# Reading a minibinder's interface with Rpo4

The target is Rpo4, a subunit of DNA-directed RNA polymerase from a Candidatus Bathyarchaeota archaeon.

Target sequence: MSSKINEKYPISIPEVLKILFSIGEGNLTSIQQRVLDYASKFSKVKPDDAPKLISILTSDFGVEPELAVQLVDIMPRSVEEIRTILRTGRWRLASTEIFLKILEVLDSFRLSK

Starting design, a 63-residue minibinder: GKSLSPEEMEKLIDVMKRVNRLMFEVVMAYPDEEDEEFYKEFDKAFDKGEKIREKLEKKKEEQ

Modelled complex:
Amino acid sequence: MSSKINEKYPISIPEVLKILFSIGEGNLTSIQQRVLDYASKFSKVKPDDAPKLISILTSDFGVEPELAVQLVDIMPRSVEEIRTILRTGRWRLASTEIFLKILEVLDSFRLSK
Amino acid sequence: GKSLSPEEMEKLIDVMKRVNRLMFEVVMAYPDEEDEEFYKEFDKAFDKGEKIREKLEKKKEEQ
Repeated sequence: MSSKINEKYPISIPEVLKILFSIGEGNLTSIQQRVLDYASKFSKVKPDDAPKLISILTSDFGVEPELAVQLVDIMPRSVEEIRTILRTGRWRLASTEIFLKILEVLDSFRLSK
Repeated sequence: GKSLSPEEMEKLIDVMKRVNRLMFEVVMAYPDEEDEEFYKEFDKAFDKGEKIREKLEKKKEEQ
């Protein structure tokens, strides 16, 4: 299986935080600091938890990686929002039950703010 | 939290796809200082994306 295709898909906001923290806030360039500010403001999942959540969405639910990143970055709060994110391909015919299960997983990782 | 309408969600998705690509370039590719087109695109898209997301998230809070 070629994993190089996955190297071009978007990175999730909490994963961005994880990378920037490993570099060190004092070592960031001006543009990296601006990214840190954005990611800190909008991250809805602990950086250390993001790989686990992405893995559950991709491996357990079969969500495509780019859509899993969107789920993690947005952290939708309703089936309706999940349906909008998962609006193409096979997800158009998916049952409400599957979206409720995805919502339950998201809720278990959600930061209160 | 509150739910966004389908239209608001689509707008958020579009904004986030563009911003996430730029974040990927910054944290994974370390753009060259001579890449003026990247920095021009970054400034425009990031400012716009941040404002749109902030507005939508604030709307969710008020409901």

All structures and binding effects described here come from computation, and none has been measured.

The binder lays two helices against a mostly helical surface. On its first helix, Met9 and Ile13 rest on target Thr84 and Ile85, while Met23, Val26 and Val27 cover a nonpolar patch that includes target Val16, Ile31 and Val35. Its second helix follows target Arg34, Tyr38 and Phe42, combining aromatic packing with salt bridges. Near the binder's N-terminus, a loop hydrogen-bonds to target Ser78 and Glu81.

Each mutant is compared with its parent, the best design up to that point.

## 1. Y30V and F42Q

Binder Tyr30, in the loop between the helices, grazes target Ile23 and Gln32, while binder Phe42 sits against target Ile31, Arg34 and Val35. The mutant is predicted to diminish binding and is dropped.

Val30 has no lasting contact, and Gln42 only brushes Ile31. A polar amide probably suits this greasy patch poorly, though either mutation could be responsible.

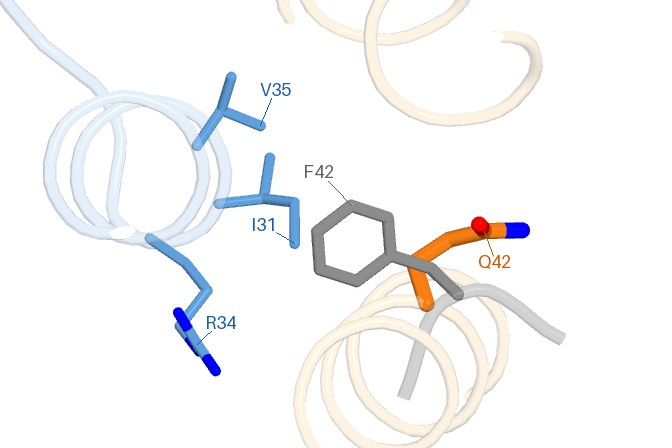
F42Q beside target Ile31, Arg34 and Val35, with the old side chain gray, the new one orange and target residues blue. Dashes in these pictures mark polar contacts in a single prediction; the discussion ignores those that don't recur across predictions.

## 2. L4I and F24M

Binder Leu4 hydrogen-bonds through its backbone to target Glu81, and Phe24, on the first helix, leans on target Ile11. The score hardly moves, so the parent stays.

Ile4 keeps the bond, which needs no particular side chain. Met24 touches target Pro10 and Ile11, apparently an adequate nonpolar substitute for the ring.

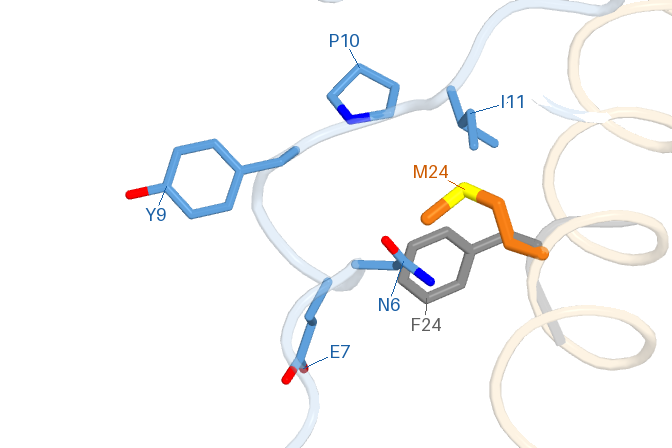
F24M near target Tyr9, Pro10 and Ile11.

## 3. F38G

Binder Phe38, on the second helix, only skims target Ile31. The glycine mutant is inferior by the score and is set aside.

Gly38 makes no stable contact, and binder Phe42 and Asp47 both lose target Arg34. Glycine favors helices poorly and leaves a gap, so it may loosen the support for neighboring residues.

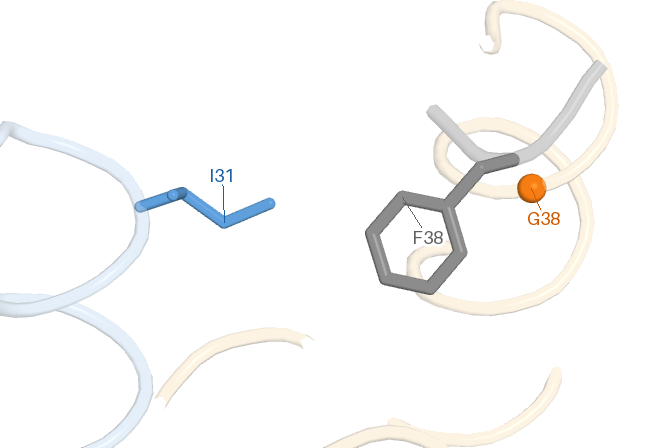
F38G with target Ile31.

## 4. F46Q

From the second helix, binder Phe46 lies across target Arg34, Val35 and Tyr38. Glutamine here is predicted to diminish binding sharply, and the parent is retained.

Gln46 reaches only Tyr38, and binder Asp47 loses its salt bridge to Arg34. This single mutation suggests that the broad ring is an anchor, covering nonpolar surface that a smaller, polar side chain cannot.

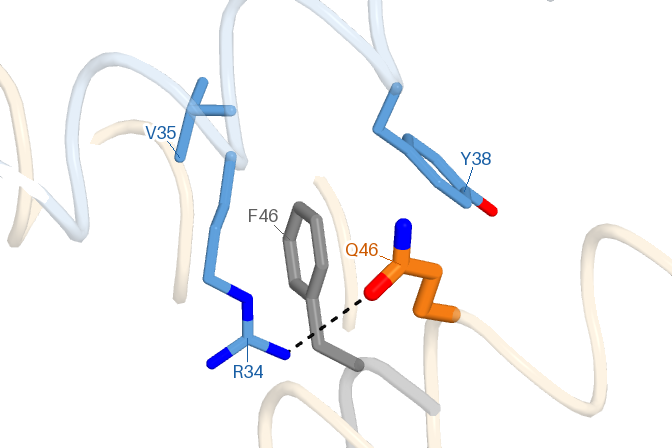
F46Q against target Arg34, Val35 and Tyr38.

## 5. V19T and F42M

Binder Val19, on the first helix, touches target Tyr38, and binder Phe42 covers target Ile31, Arg34 and Val35. Together the mutations are predicted to boost binding, and this mutant becomes the parent.

Thr19, similar in shape to valine, keeps the packing and adds a hydrogen bond to Tyr38. Met42 holds Ile31 and Arg34, which glutamine did not. Binder Glu50 also gains a salt bridge to Arg34. The hydroxyl is a plausible source of the gain, but neither mutation is tested alone.

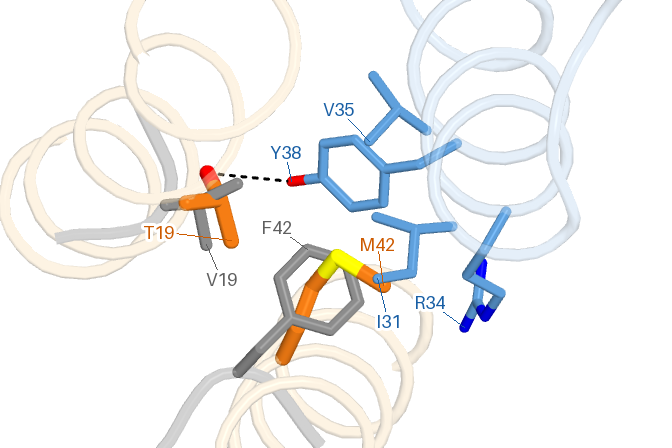
F42M and V19T with target Ile31, Arg34, Val35 and Tyr38.

## 6. E33R and D47M

In the connecting loop, binder Glu33 hydrogen-bonds to target Thr29, while Asp47 on the second helix pairs with target Arg34. Predicted binding is essentially unchanged, and neither mutation is kept.

Arg33 moves onto target Ile31, and Met47 scarcely reaches Arg34. The lost salt bridge may be dispensable because binder Asp43 and Glu50 also serve that arginine, or the new packing may compensate.

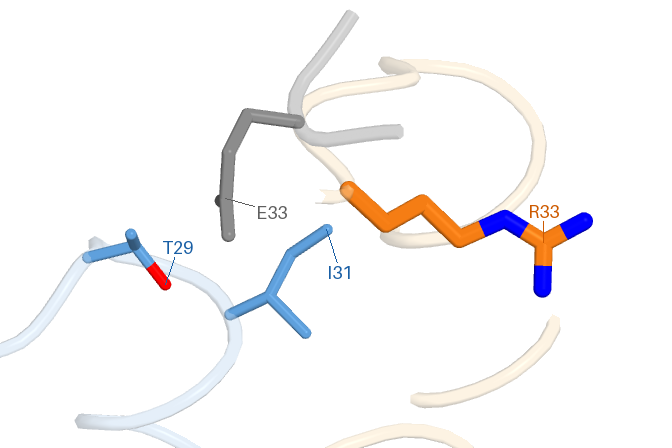
E33R near target Thr29 and Ile31.

## 7. L4K and T19F

Binder Leu4 makes its backbone bond to target Glu81, and Thr19 hydrogen-bonds to target Tyr38. By the score this mutant is far inferior, and it is discarded.

Lys4 adds a salt bridge to Glu81. Phe19 touches target Tyr38 and Phe42 but gives up the hydrogen bond, and binder Met9, Met16 and Glu50 each lose a contact. A bulky ring may crowd a site that accepts valine and threonine, although Lys4 cannot be ruled out.

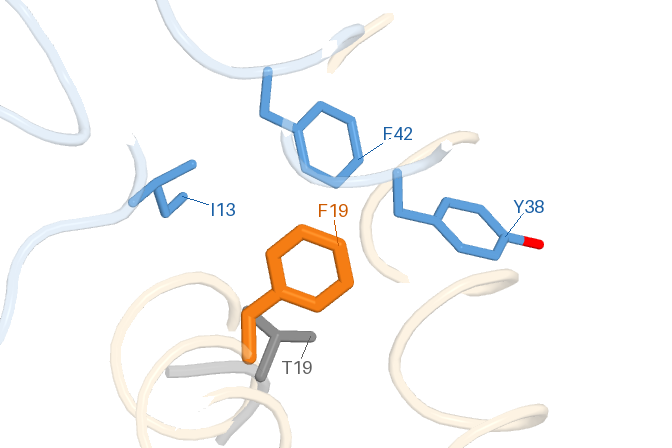
T19F among target Ile13, Tyr38 and Phe42.

## 8. F24M and E50M

Binder Phe24 lies along the target loop from Glu7 to Ile11. Binder Glu50 forms salt bridges with target Arg34 and Lys41 and touches target Tyr38 and Phe42. The pair is predicted to diminish binding, leaving the parent in place.

Met24 retains target Tyr9 and Ile11. Met50 still packs but cannot balance either positive charge. Since F24M was tolerated in mutant 2, the missing carboxylate is the likelier cause.

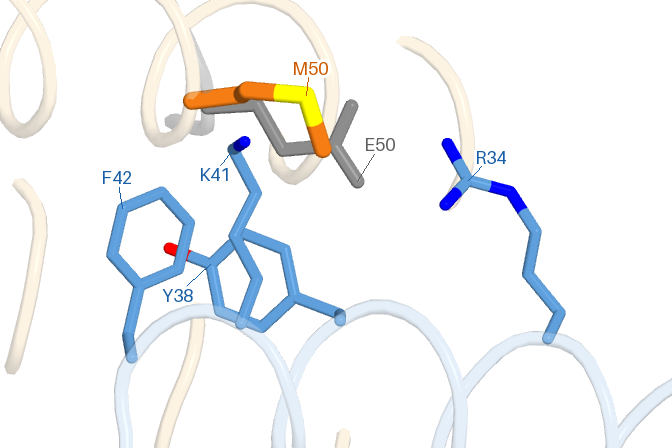
E50M with target Arg34, Tyr38, Lys41 and Phe42.

## 9. E54T and E61Y

Toward the end of the second helix, binder Glu54 touches target Phe42, and Glu61 just reaches target Lys113. The mutant scores level with its parent and is not adopted.

Thr54 largely withdraws from Phe42, while Tyr61 lies against target Arg77 and hydrogen-bonds to it. The changes may cancel, or both may matter little.

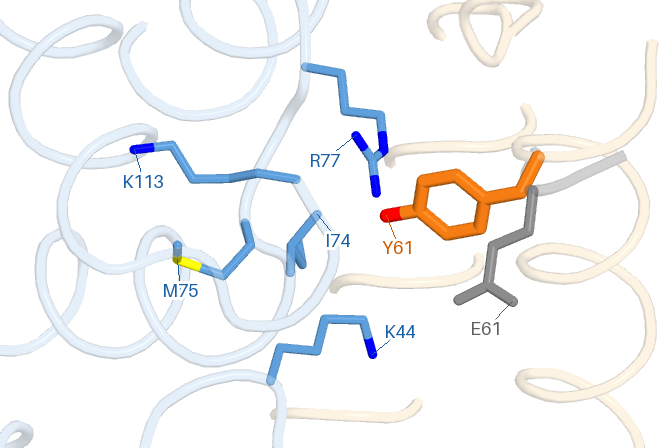
E61Y near target Lys44, Arg77 and Lys113.

## 10. M28V and D47Y

Binder Met28, late in the first helix, brushes target Ile19, and Asp47 forms a salt bridge with target Arg34. The result is inferior by the score, so the parent stands.

Val28 grazes target Ile11, and Tyr47 makes only faint contact with Arg34. The contacts do not explain the decline, since mutant 6 lost the same bridge without penalty. Valine's weak preference for helices is one possibility.

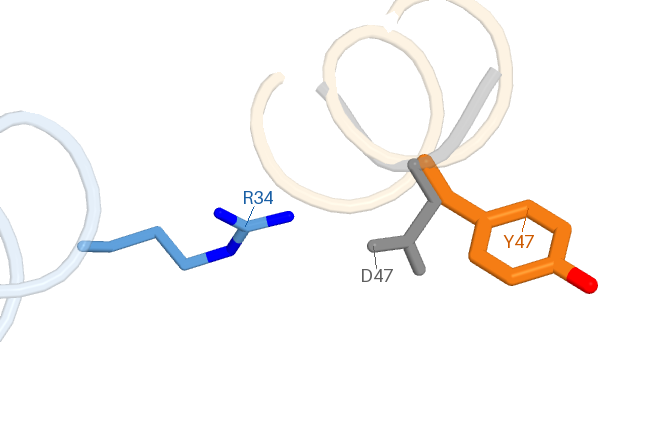
D47Y beside target Arg34.

## 11. K60W

Near the end of the second helix, binder Lys60 pairs with target Glu81 but also lies close to the positive target Arg77. Tryptophan is predicted to boost binding and is carried forward.

Trp60 spreads over target Ile74, Pro76, Arg77 and Glu81, and hydrogen-bonds to Glu81. The indole likely helps by burying more surface and removing charge repulsion while keeping a polar link, even though binder Met9 loses Ile74.

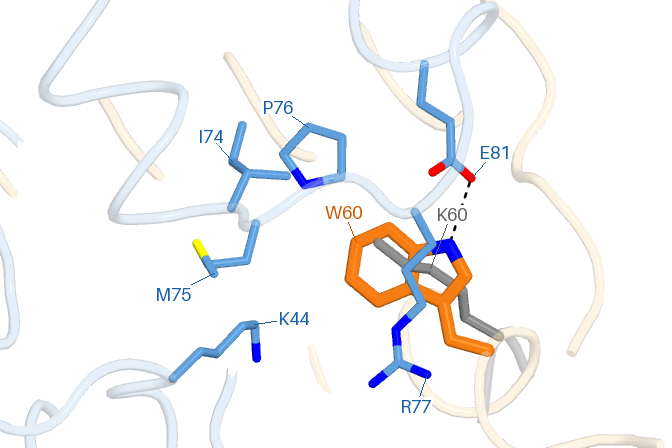
K60W among target Ile74, Pro76, Arg77 and Glu81.

## 12. F24I and E33D

In this parent, binder Phe24 touches target Asn6, Glu7 and Ile11, and Glu33 hydrogen-bonds to target Thr29. No clear change in binding is predicted, and the parent remains.

Ile24 keeps only Ile11, suggesting that the ring's other contacts add little. The shorter Asp33 stays against Thr29 and finds a hydrogen bond to the backbone of target Ser30.

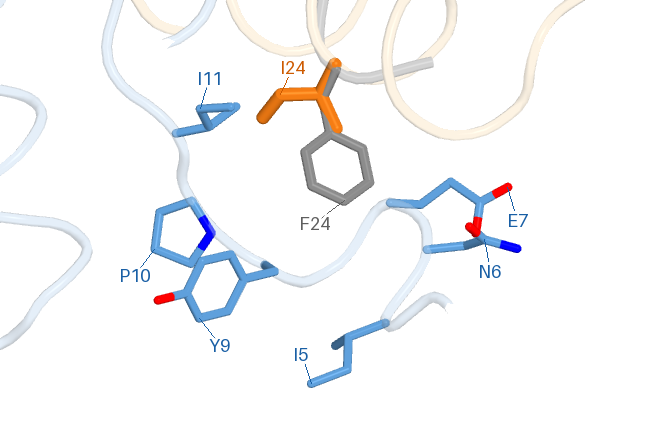
F24I along the target stretch from Ile5 to Ile11.

## 13. V15I and F24L

On the first helix, binder Val15 is marginally in contact with target Tyr38, and Phe24 again meets target Asn6, Glu7 and Ile11. The score is comparable to the parent's, and both mutations are left behind.

Ile15 has no persistent partner, while Leu24 touches target Tyr9 and Ile11. Every nonpolar residue tried at position 24 reaches Ile11, which may be all this site needs.

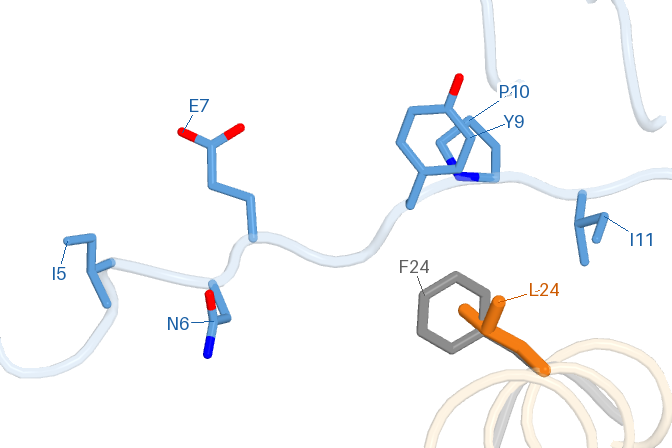
F24L near target Asn6, Glu7, Tyr9 and Ile11.

## 14. F38V

Binder Phe38 now rests on target Ile31. Valine leaves predicted binding about where it was, so phenylalanine stays.

Val38 maintains the Ile31 contact. Set beside the glycine mutant, this suggests that the position benefits from a nonpolar side chain but does not need a ring.

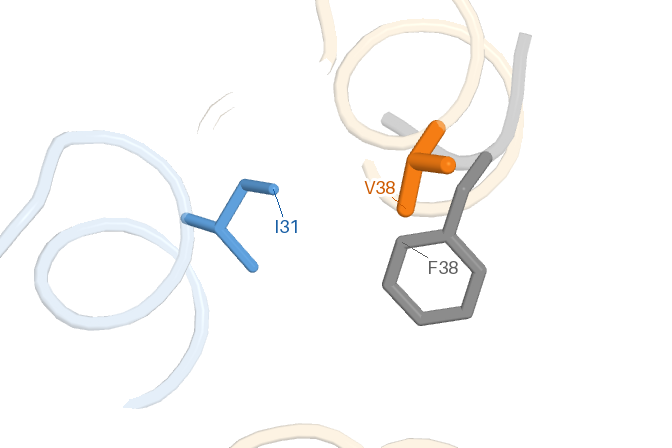
F38V against target Ile31.

## 15. R53Q and E54L

Binder Arg53 hydrogen-bonds to the backbone of target Asp73 and sits near the like charge of target Lys44. Both it and binder Glu54 touch target Phe42. The mutant is neither superior nor inferior by the score and is not retained.

Gln53 and Leu54 keep Phe42, and Gln53 hydrogen-bonds to target Tyr38. However, binder Thr19 loses its bond to Tyr38, and binder Asn20 its bond to Asp73. Relief of repulsion may be offset by these losses.

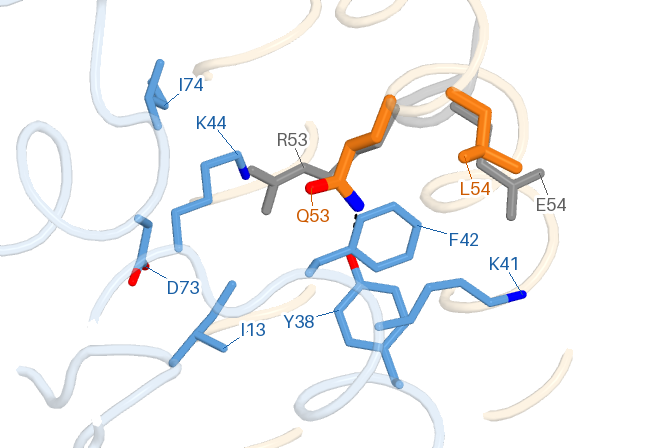
R53Q and E54L with target Tyr38, Phe42, Lys44 and Asp73.

## 16. S3Q and E33L

Binder Ser3 hydrogen-bonds to target Ser78 and touches target Glu81, while binder Glu33 bonds to target Thr29. This mutant is superior by the score, and both mutations are kept.

The longer Gln3 preserves both contacts and adds packing on Ser78. Leu33 trades Thr29 for target Ile31, a natural nonpolar partner, and the backbone of binder Pro31 gains a hydrogen bond to target Gln32. Either loop could account for the improvement.

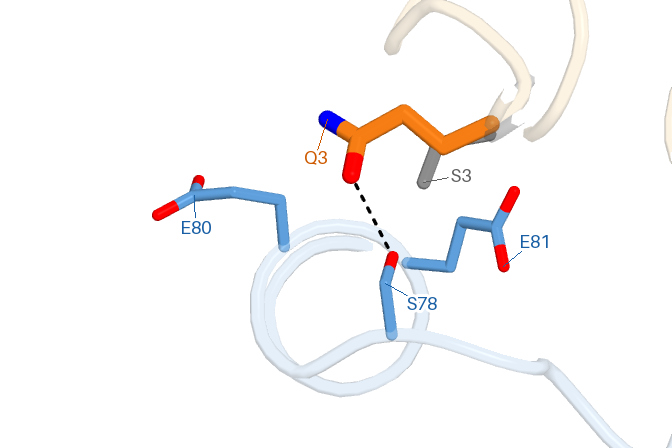
S3Q near target Ser78, Glu80 and Glu81.

## The final design

The last mutant is the best overall, carrying S3Q, V19T, E33L, F42M and K60W. It is far superior to the starting design by the score, and its interface is predicted with confidence.

Final sequence: GKQLSPEEMEKLIDVMKRTNRLMFEVVMAYPDLEDEEFYKEMDKAFDKGEKIREKLEKKWEEQ

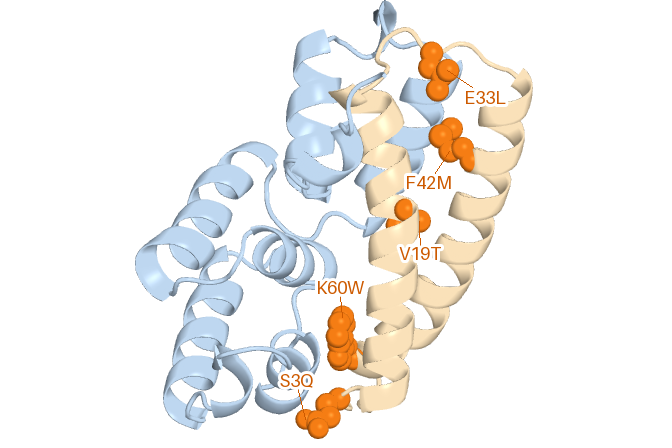
The final complex, with the target pale blue, the binder pale orange and side chains that differ from the start as orange spheres.

## What this target wants

The predictions favor nonpolar cover over target Ile31, Val35 and Tyr38. The clearest anchor is binder Phe46, supported by methionine or phenylalanine at binder position 42 and a nonpolar side chain at 38. Binder Met23, Val26 and Val27 also cover this region, and Met9 and Ile13 sit on target Thr84 and Ile85, but none of these five is tested.

Around that core, the favored binder has a small residue at 19, with threonine able to bond to target Tyr38, and an acid at 50 facing target Arg34 and Lys41. Tryptophan at 60, beside target Pro76 and Arg77, is the only gain isolated to one mutation. Binder Gln3 and Leu33 are favored as a pair, while position 24 accepts several nonpolar side chains.

The predictions argue most directly against glutamine at binder position 46 and glycine at 38. With less certainty, because these come from paired mutations, they disfavor a polar residue at 42, a bulky ring at 19, loss of the charge at 50, and the combination of Val28 with Tyr47.